# Minibinder replacements against a bacterial methyltransferase

The site on this bacterial methylated-DNA--protein-cysteine methyltransferase posed a problem of mixed chemistry. A binder had to cover a largely nonpolar helix face and an adjacent loop while accommodating hydroxyls, exposed backbone groups and a nearby carboxylate. All structures and binding changes here came from computation, and none was checked by measurement.

Target sequence: MYYFKLTVTPVGELKLVASERGLAGILWENDDPHRTRFLPQTRDDDHPILVETARQLGEYFAGARRGFELPLDFAGTDFQKKVWQALVAIPFGETRSYSQIAREIGHPLAVRAVGAANGRNPLSIVAPCHRVIGANGKLTGFAGGLTVKAFLLALETSQPLPQPGEQGAQGRAGGAVMQAD

Starting binder, 66 residues: PFSRSMDAADAIARRAFRQFEKQRRRRSRSSSSGNVSDDRRAMIMALILVLIYRLLRRLDADGDDD

Predicted starting complex, target first:
């Protein structure tokens, strides 16, 4: 059984999907219905994992969060899971090439298969498939489309505007990772 | 809800995304070799959108401590 919640973001209305074990999906507004399937499903706007996911996404887009701490439930082949786990390890503001990911998971010749797995990533943003780019900087292999990938990369690599209180604040200039409290 | 200013900024960004993607799709259909040019154009537009989005959020955040 899956539960879902919709949440509005700058890149569209995302569908958040949870299983009993954790967050199972973050789907794009115009996601291909055949790319992932979470059935049966029912809407639950108060589901604890989905509420927390929406909160952390809000902080991420606001520039107050660089990483996510959520229980994840990846469903896929062993190869896909190796790729998606390698995505989770890419730090905010960094990128990797598809061949770097292929080497990291022990399959250095499987670059095209890594790209395919990247495009089938069920947990967009939280498993940051947007941080994987072609060796020449090409923005391919991303299910959310070029515009969303570019926005997320720009969000992570551009310097934020000076924050109120940054001139003498607690020295947490962009260092918040998990919680705003 | 805490997101009244975030909703407005999100709505503006979402609308701009739809317009940019629409224009990109038209250009891609008319040029088979424009993929690298499309990527650079997308990154430039994305930087502009991120700057606008951050400005909108800061303007609204100044009056809200939730």
């Amino acid at each position: 059984m899956y539960y879902f919640k919709l949440t509005v973001t700058p890149v569209g209305e995302l569908k958040l999907v949870a299983s009993e074990r954790g967050l199972a999906g973050i789907l794009w507004e115009n996601d291909d219905p055949h790319r992932t399937r979470f059935l049966p499903q029912t809407r639950d706007d108060d589901h604890p994992i989905l509420v927390e996911t929406a909160r952390q996404l809000g902080e991420y887009f606001a520039g107050a969060r660089r990483g996510f701490e959520l229980p994840l439930d990846f469903a896929g082949t062993d190869f896909q899971k190796k790729v998606w786990q390698a995505l989770v390890a890419i730090p905010f503001g960094e990128t990797r090439s598809y061949s770097q990911i292929a080497r990291e998971i022990g399959h250095p010749l499987a670059v095209r298969a890594v790209g395919a797995a990247n495009g089938r990533n069920p947990l967009s943003i939280v498993a940051p498939c947007h941080r994987v780019i072609g060796a020449n900087g090409k923005l391919t292999g991303f299910a959310g489309g070029l515009t969303v990938k570019a926005f997320l990369l720009a969000l992570e690599t551009s310097q934020p505007l000076p924050q109120p209180g940054e001139q003498g604040a607690q020295g947490r200039a962009g260092g918040a990772v998990m919680q705003a409290d | 809800p805490f997101s009244r200013s975030m909703d407005a900024a999100d709505a503006i960004a979402r609308r701009a995304f739809r317009q940019f993607e629409k224009q990109r799709r038209r250009r891609s259909r008319s040029s088979s070799s424009g993929n690298v040019s499309d990527d650079r154009r997308a990154m430039i537009m994305a930087l502009i959108l991120v700057l606008i989005y951050r400005l909108l959020r800061r303007l609204d955040a100044d009056g809200d401590d939730d």

The binder met the target with two helices. In each round, a script made replacements in the reference, meaning the best design up to that point. Replacements always refer to binder residues.

## Round 1: F20→S + M43→E + L49→I + L55→E

Looking at F20→S + M43→E + L49→I + L55→E, the predicted binding verdict was strongly unfavorable. The variant could not be placed reliably. Binder M43 had rested on target L139, A150, L153 and A154, and L55 on target L161, so both glutamates plausibly brought charge into greasy surroundings. The start remained the reference.

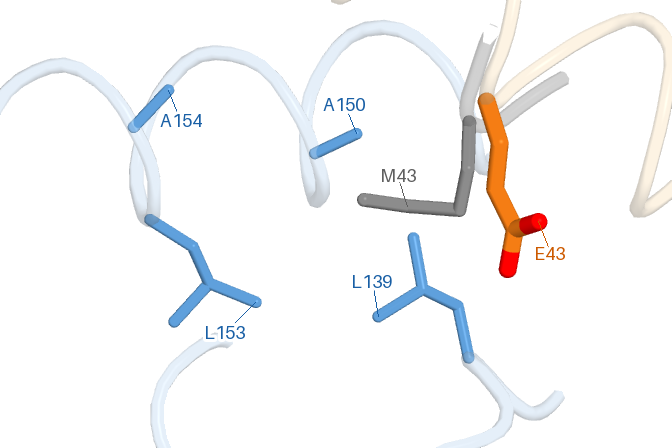
M43→E beside target L139, A150, L153 and A154, with the old side chain gray, the new one orange and target residues blue. The close-ups each come from a single predicted structure, whose polar contacts are dashed; the text goes by what most predictions agree on, which may be fewer bonds.

## Round 2: D10→N + F17→A + F20→Y + A46→D

D10→N + F17→A + F20→Y + A46→D amounted to a large predicted downgrade to binding. No dependable pose emerged, and the set was dropped. Alanine probably left empty the space binder F17 had filled against target V11, T147, V148 and F151, while aspartate 46 may have buried a charge against target A150 and F151.

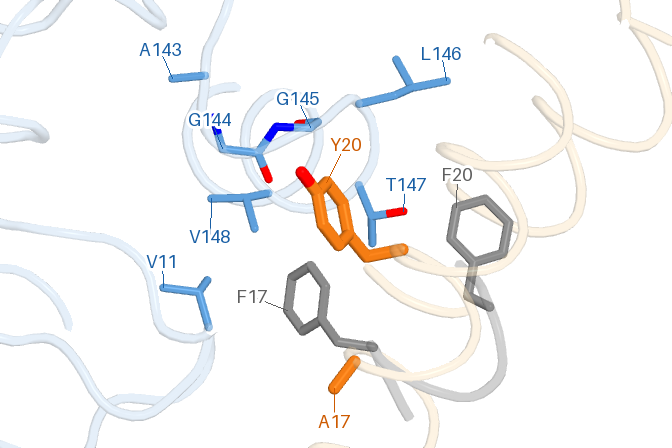
F17→A + F20→Y near target V11, T147 and V148, with the variant laid onto the earlier design's pose.

## Round 3: D39→F + L47→I + Y53→M + R57→L

Against the target, D39→F + L47→I + Y53→M + R57→L made for a much worse predicted binder. Its position was uncertain, and it was discarded. Phenylalanine could not repeat binder D39's side-chain hydrogen bond to the target L139 backbone, and methionine lacked the ring that Y53 had laid against target P10 and F61. Either could have mattered.

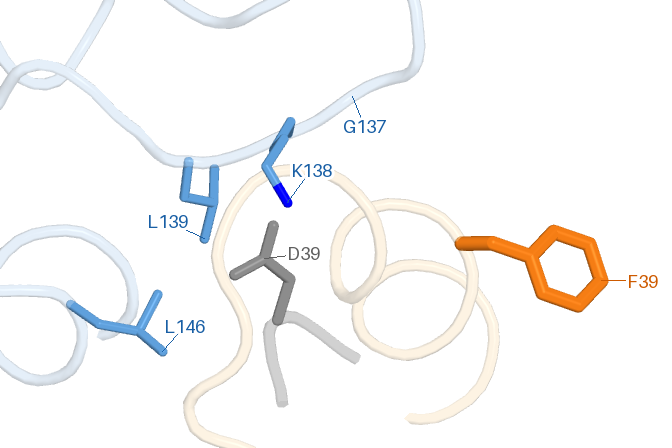
D39→F near target K138, L139 and L146, with the variant superposed on the earlier design's pose.

## Round 4: D39→I + V50→L

Predicted binding after D39→I + V50→L was sharply reduced. No trustworthy complex was obtained, so the reference stood. Isoleucine removed the polar partner for the target L139 backbone. Binder V50 had nestled among target F151, A154 and L155, where the longer leucine may not have fitted.

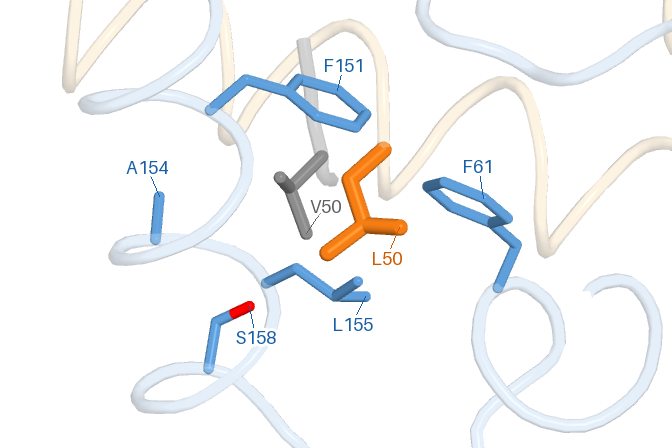
V50→L beside target F151, A154 and L155.

## Round 5: F17→I + L47→F

With F17→I + L47→F made, the binder was expected to bind far better, and it became the reference. In helix 1, isoleucine kept target V11, T147 and F151 but gave up V148. In helix 2, phenylalanine kept target A154 and reached S158, while binder R54 came off target P160. A compact group at 17 and a broader one at 47 may have seated the helices better, though their shares could not be separated.

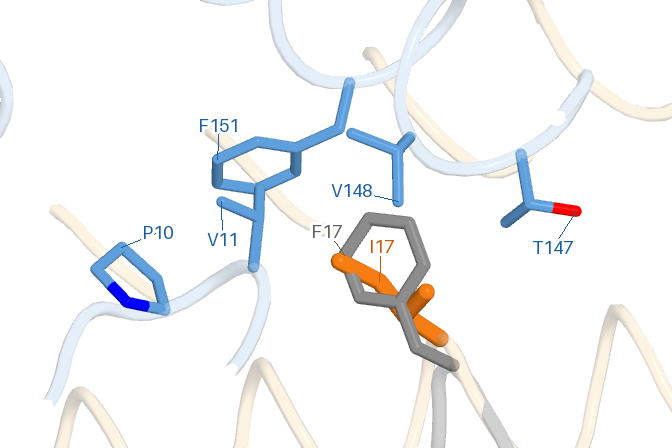
F17→I among target V11, T147, V148 and F151.

## Round 6: D10→G + R14→H + R24→L + G34→Q

D10→G + R14→H + R24→L + G34→Q, compared with the reference, was predicted to reduce affinity. Glycine 10 only grazed target T9 and P10, which aspartate had lain against, and it may also have loosened helix 1. Histidine 14 traded a salt bridge with target E29 for a hydrogen bond, and leucine 24 stayed on target L146. The set was not kept.

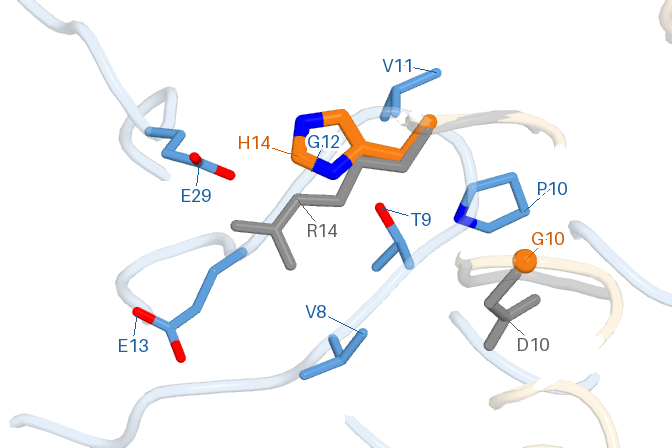
R14→H + D10→G near target T9, P10, G12 and E29.

## Round 7: R24→Y + M45→Y + F47→S + Y53→L

For R24→Y + M45→Y + F47→S + Y53→L, the computed binding verdict was strongly unfavorable. Serine 47 lost target S158 and hardly reached A154. Leucine 53 left target P10 and F61 for F151. Tyrosine 24 retained target L146, but tyrosine 45 found no lasting partner. Losing the rings at 47 and 53 was a plausible cause, and the reference was unchanged.

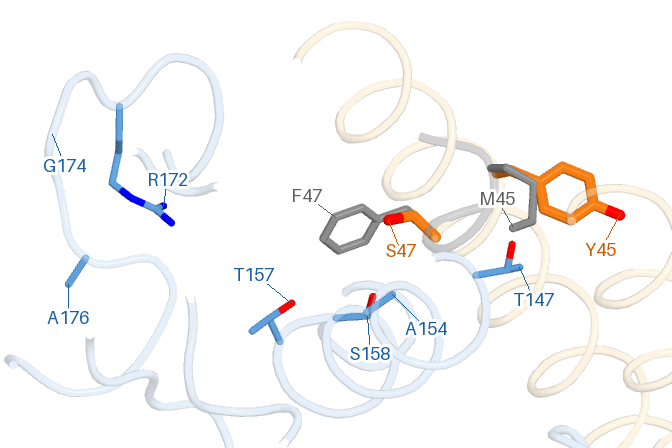
F47→S + M45→Y with target T147, A154 and S158.

## Round 8: M43→P + R54→A

M43→P + R54→A was best thought of as a severe downgrade to predicted binding. It gave no reliable pose and was rejected. Proline probably distorted helix 2 where methionine had covered target L139 and A150. Alanine could not replace binder R54's hydrogen bonds to the backbone of target L155, S158 and Q159.

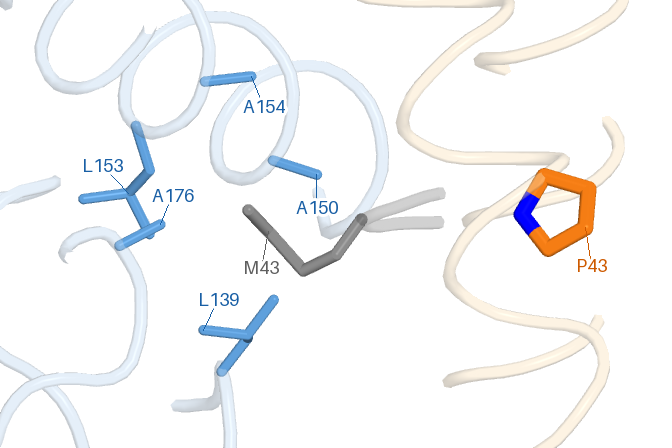
M43→P near target L139, A150 and A154, with the variant laid onto the earlier design's pose.

## Round 9: E21→N + D39→M + M43→V + L51→V

E21→N + D39→M + M43→V + L51→V made for a far weaker binder in the prediction. Its placement was unresolved, and it was set aside. Methionine 39 could not offer aspartate's hydrogen bond to target L139, and valine 43 probably fell short of target L139 and A150. Shortening binder E21 may also have disturbed its bond to target T147.

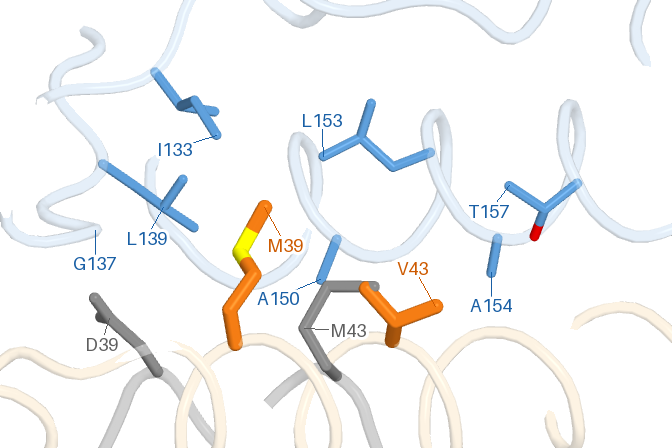
M43→V + D39→M beside target L139, A150 and L153.

## Round 10: R14→Q + I17→A

Modelled binding after R14→Q + I17→A was greatly reduced. Alanine 17 lost target V11 and F151 and only brushed T147, likely leaving a hollow. Glutamine 14 gave up the bonds to target E29 and P10 for one to the T9 backbone, and binder E21 lost its bond to target T147. Neither replacement was retained.

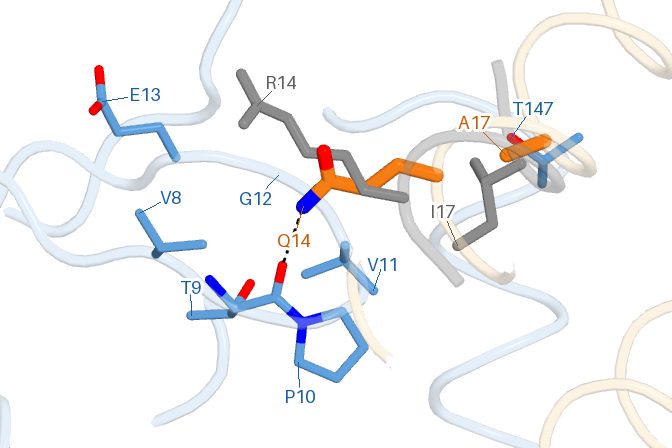
R14→Q + I17→A near target T9, V11, G12 and T147.

## Round 11: R14→H + E21→D

Given R14→H + E21→D, the binder was expected to bind about equally well. Histidine lost the salt bridge to target E29 but still met P10 and G12. Aspartate preserved the hydrogen bond to target T147 and also pressed against it. The salt bridge therefore looked dispensable, unless the two changes offset each other. The reference stayed.

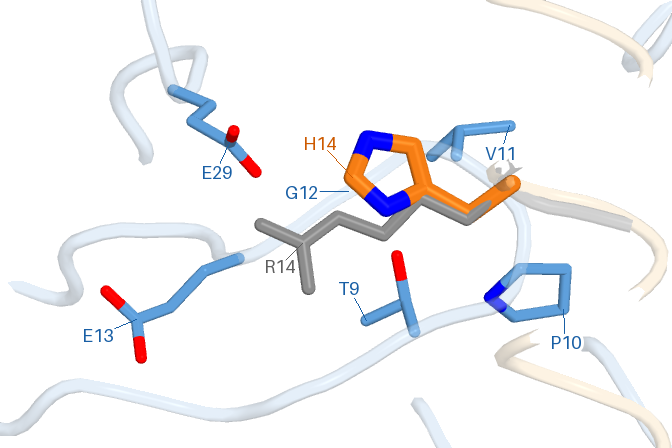
R14→H beside target P10, G12 and E29.

## Round 12: D10→E + R14→M + R24→Q + D39→E

Relative to the reference, D10→E + R14→M + R24→Q + D39→E was predicted to reduce affinity greatly. Methionine 14 lost target E29, glutamine 24 left target L146, and binder E21 no longer bonded to target T147. Both new glutamates preserved the old contacts, with E39 adding target K138 and L146. A weaker hold around target L146 and T147 may have explained the drop, and the set was abandoned.

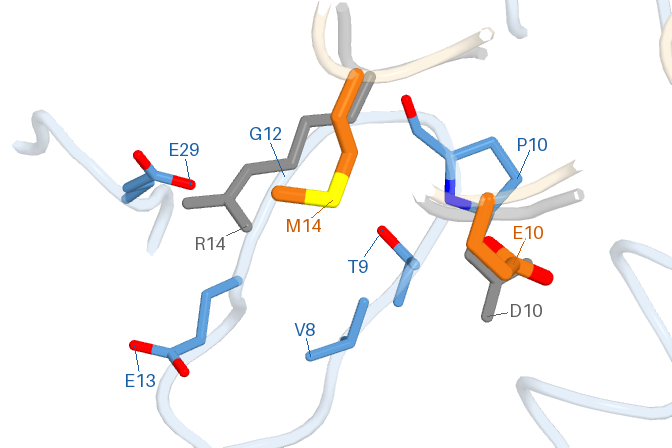
R14→M + D10→E near target T9, P10, G12 and E29.

## Round 13: I17→Q + F20→E

On I17→Q + F20→E, the predicted binding verdict was unfavorable. Glutamine 17 held target V11 and F151 but lost T147, while glutamate 20 still lay against T147. Polar groups probably repaid their loss of water poorly at these formerly nonpolar contacts. The pair was not adopted.

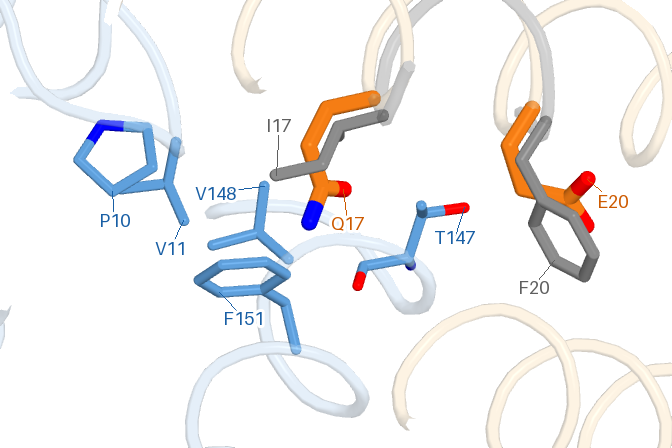
I17→Q + F20→E against target V11, T147 and F151.

## Round 14: F2→R + I17→L

F2→R + I17→L counted as roughly neutral for predicted binding. Leucine met target V11, T147 and F151 just as isoleucine had, suggesting that either aliphatic shape served. Arginine 2, in a binder loop, only skimmed target V8, where phenylalanine had made no stable contact. The reference kept F2 and I17.

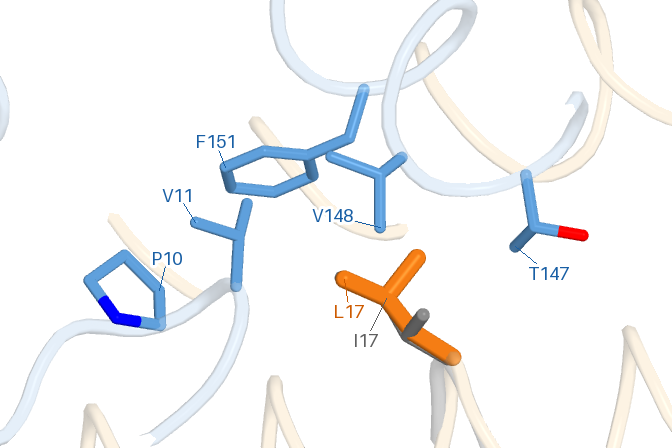
I17→L among target V11, T147 and F151.

## Round 15: A46→Y + V50→K

Against the target, A46→Y + V50→K made for a much poorer modelled binder. No credible pose was found, and the pair was dropped. Tyrosine probably overfilled the space between binder position 46 and target A150. Lysine likely brought both length and charge into the nonpolar patch of target F151, A154 and L155.

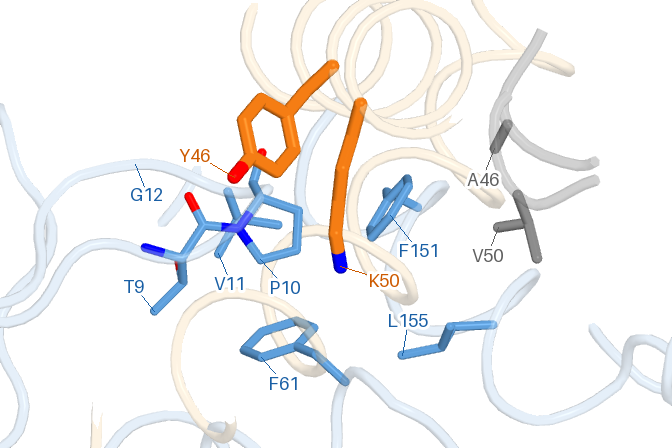
V50→K + A46→Y near target F61, F151 and L155, with the variant superposed on the earlier design's pose.

## Round 16: D10→A + R14→H + F20→V + A42→L

Predicted binding after D10→A + R14→H + F20→V + A42→L was improved, and this design became the reference. Leucine 42 extended alanine's contact with target L146 to T147 and A150. Alanine 10 kept target T9 and P10, valine 20 kept T147, and histidine 14 lost E29 but gained V11. Binder E21 added a bond to the target T147 backbone, and binder Y53 reached target F151. Fuller nonpolar coverage was a reasonable explanation, although no replacement was isolated.

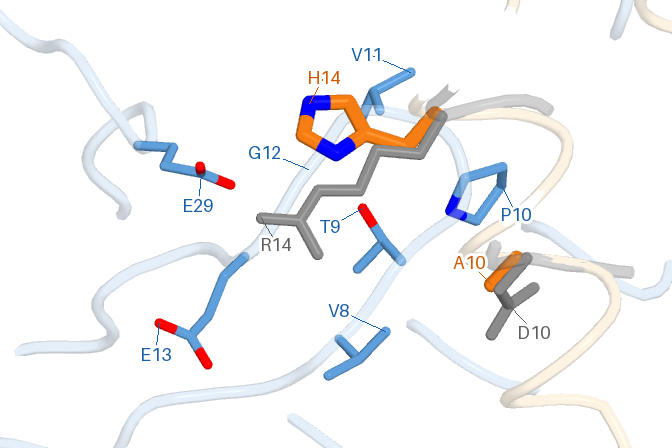
R14→H + D10→A near target T9, P10, V11 and E29.

## The resulting design

The best design overall carried D10→A + R14→H + F17→I + F20→V + A42→L + L47→F. It had a confidently modelled interface and was predicted to bind far better than the start.

Final binder: PFSRSMDAAAAIAHRAIRQVEKQRRRRSRSSSSGNVSDDRRLMIMAFILVLIYRLLRRLDADGDDD

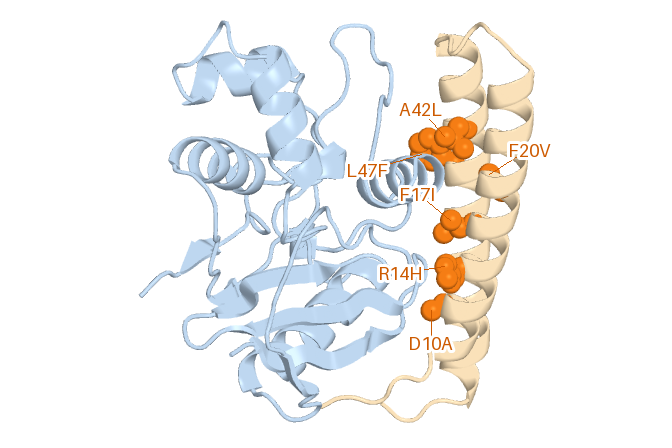
The whole final complex, with the target pale blue, the binder pale orange and side chains that differ from the start as orange spheres.

## What the target wanted from a binder

The predictions favored a closely fitted nonpolar core, though replacements always came in groups, so each preference was an inference. Binder position 17 suited isoleucine or leucine against target V11, T147 and F151. Along helix 2, the favored set was L42, M43, a small A46, an aromatic F47 and a compact V50, covering target L139 and the helix from L146 to S158. Binder Y53 linked target P10, F61 and F151.

Around that core, the predictions favored polar partners: binder D39 for the target L139 backbone, an acid at 21 for target T147, and R54 for the backbone near target L155 and S158. The salt bridge to target E29 appeared optional.

Designs fared worse in the predictions when they included charge at 43, 46 or 50, extra bulk at 46 or 50, alanine or glutamine at 17, nonpolar residues at 39, proline in helix 2, or loss of the ring at 53.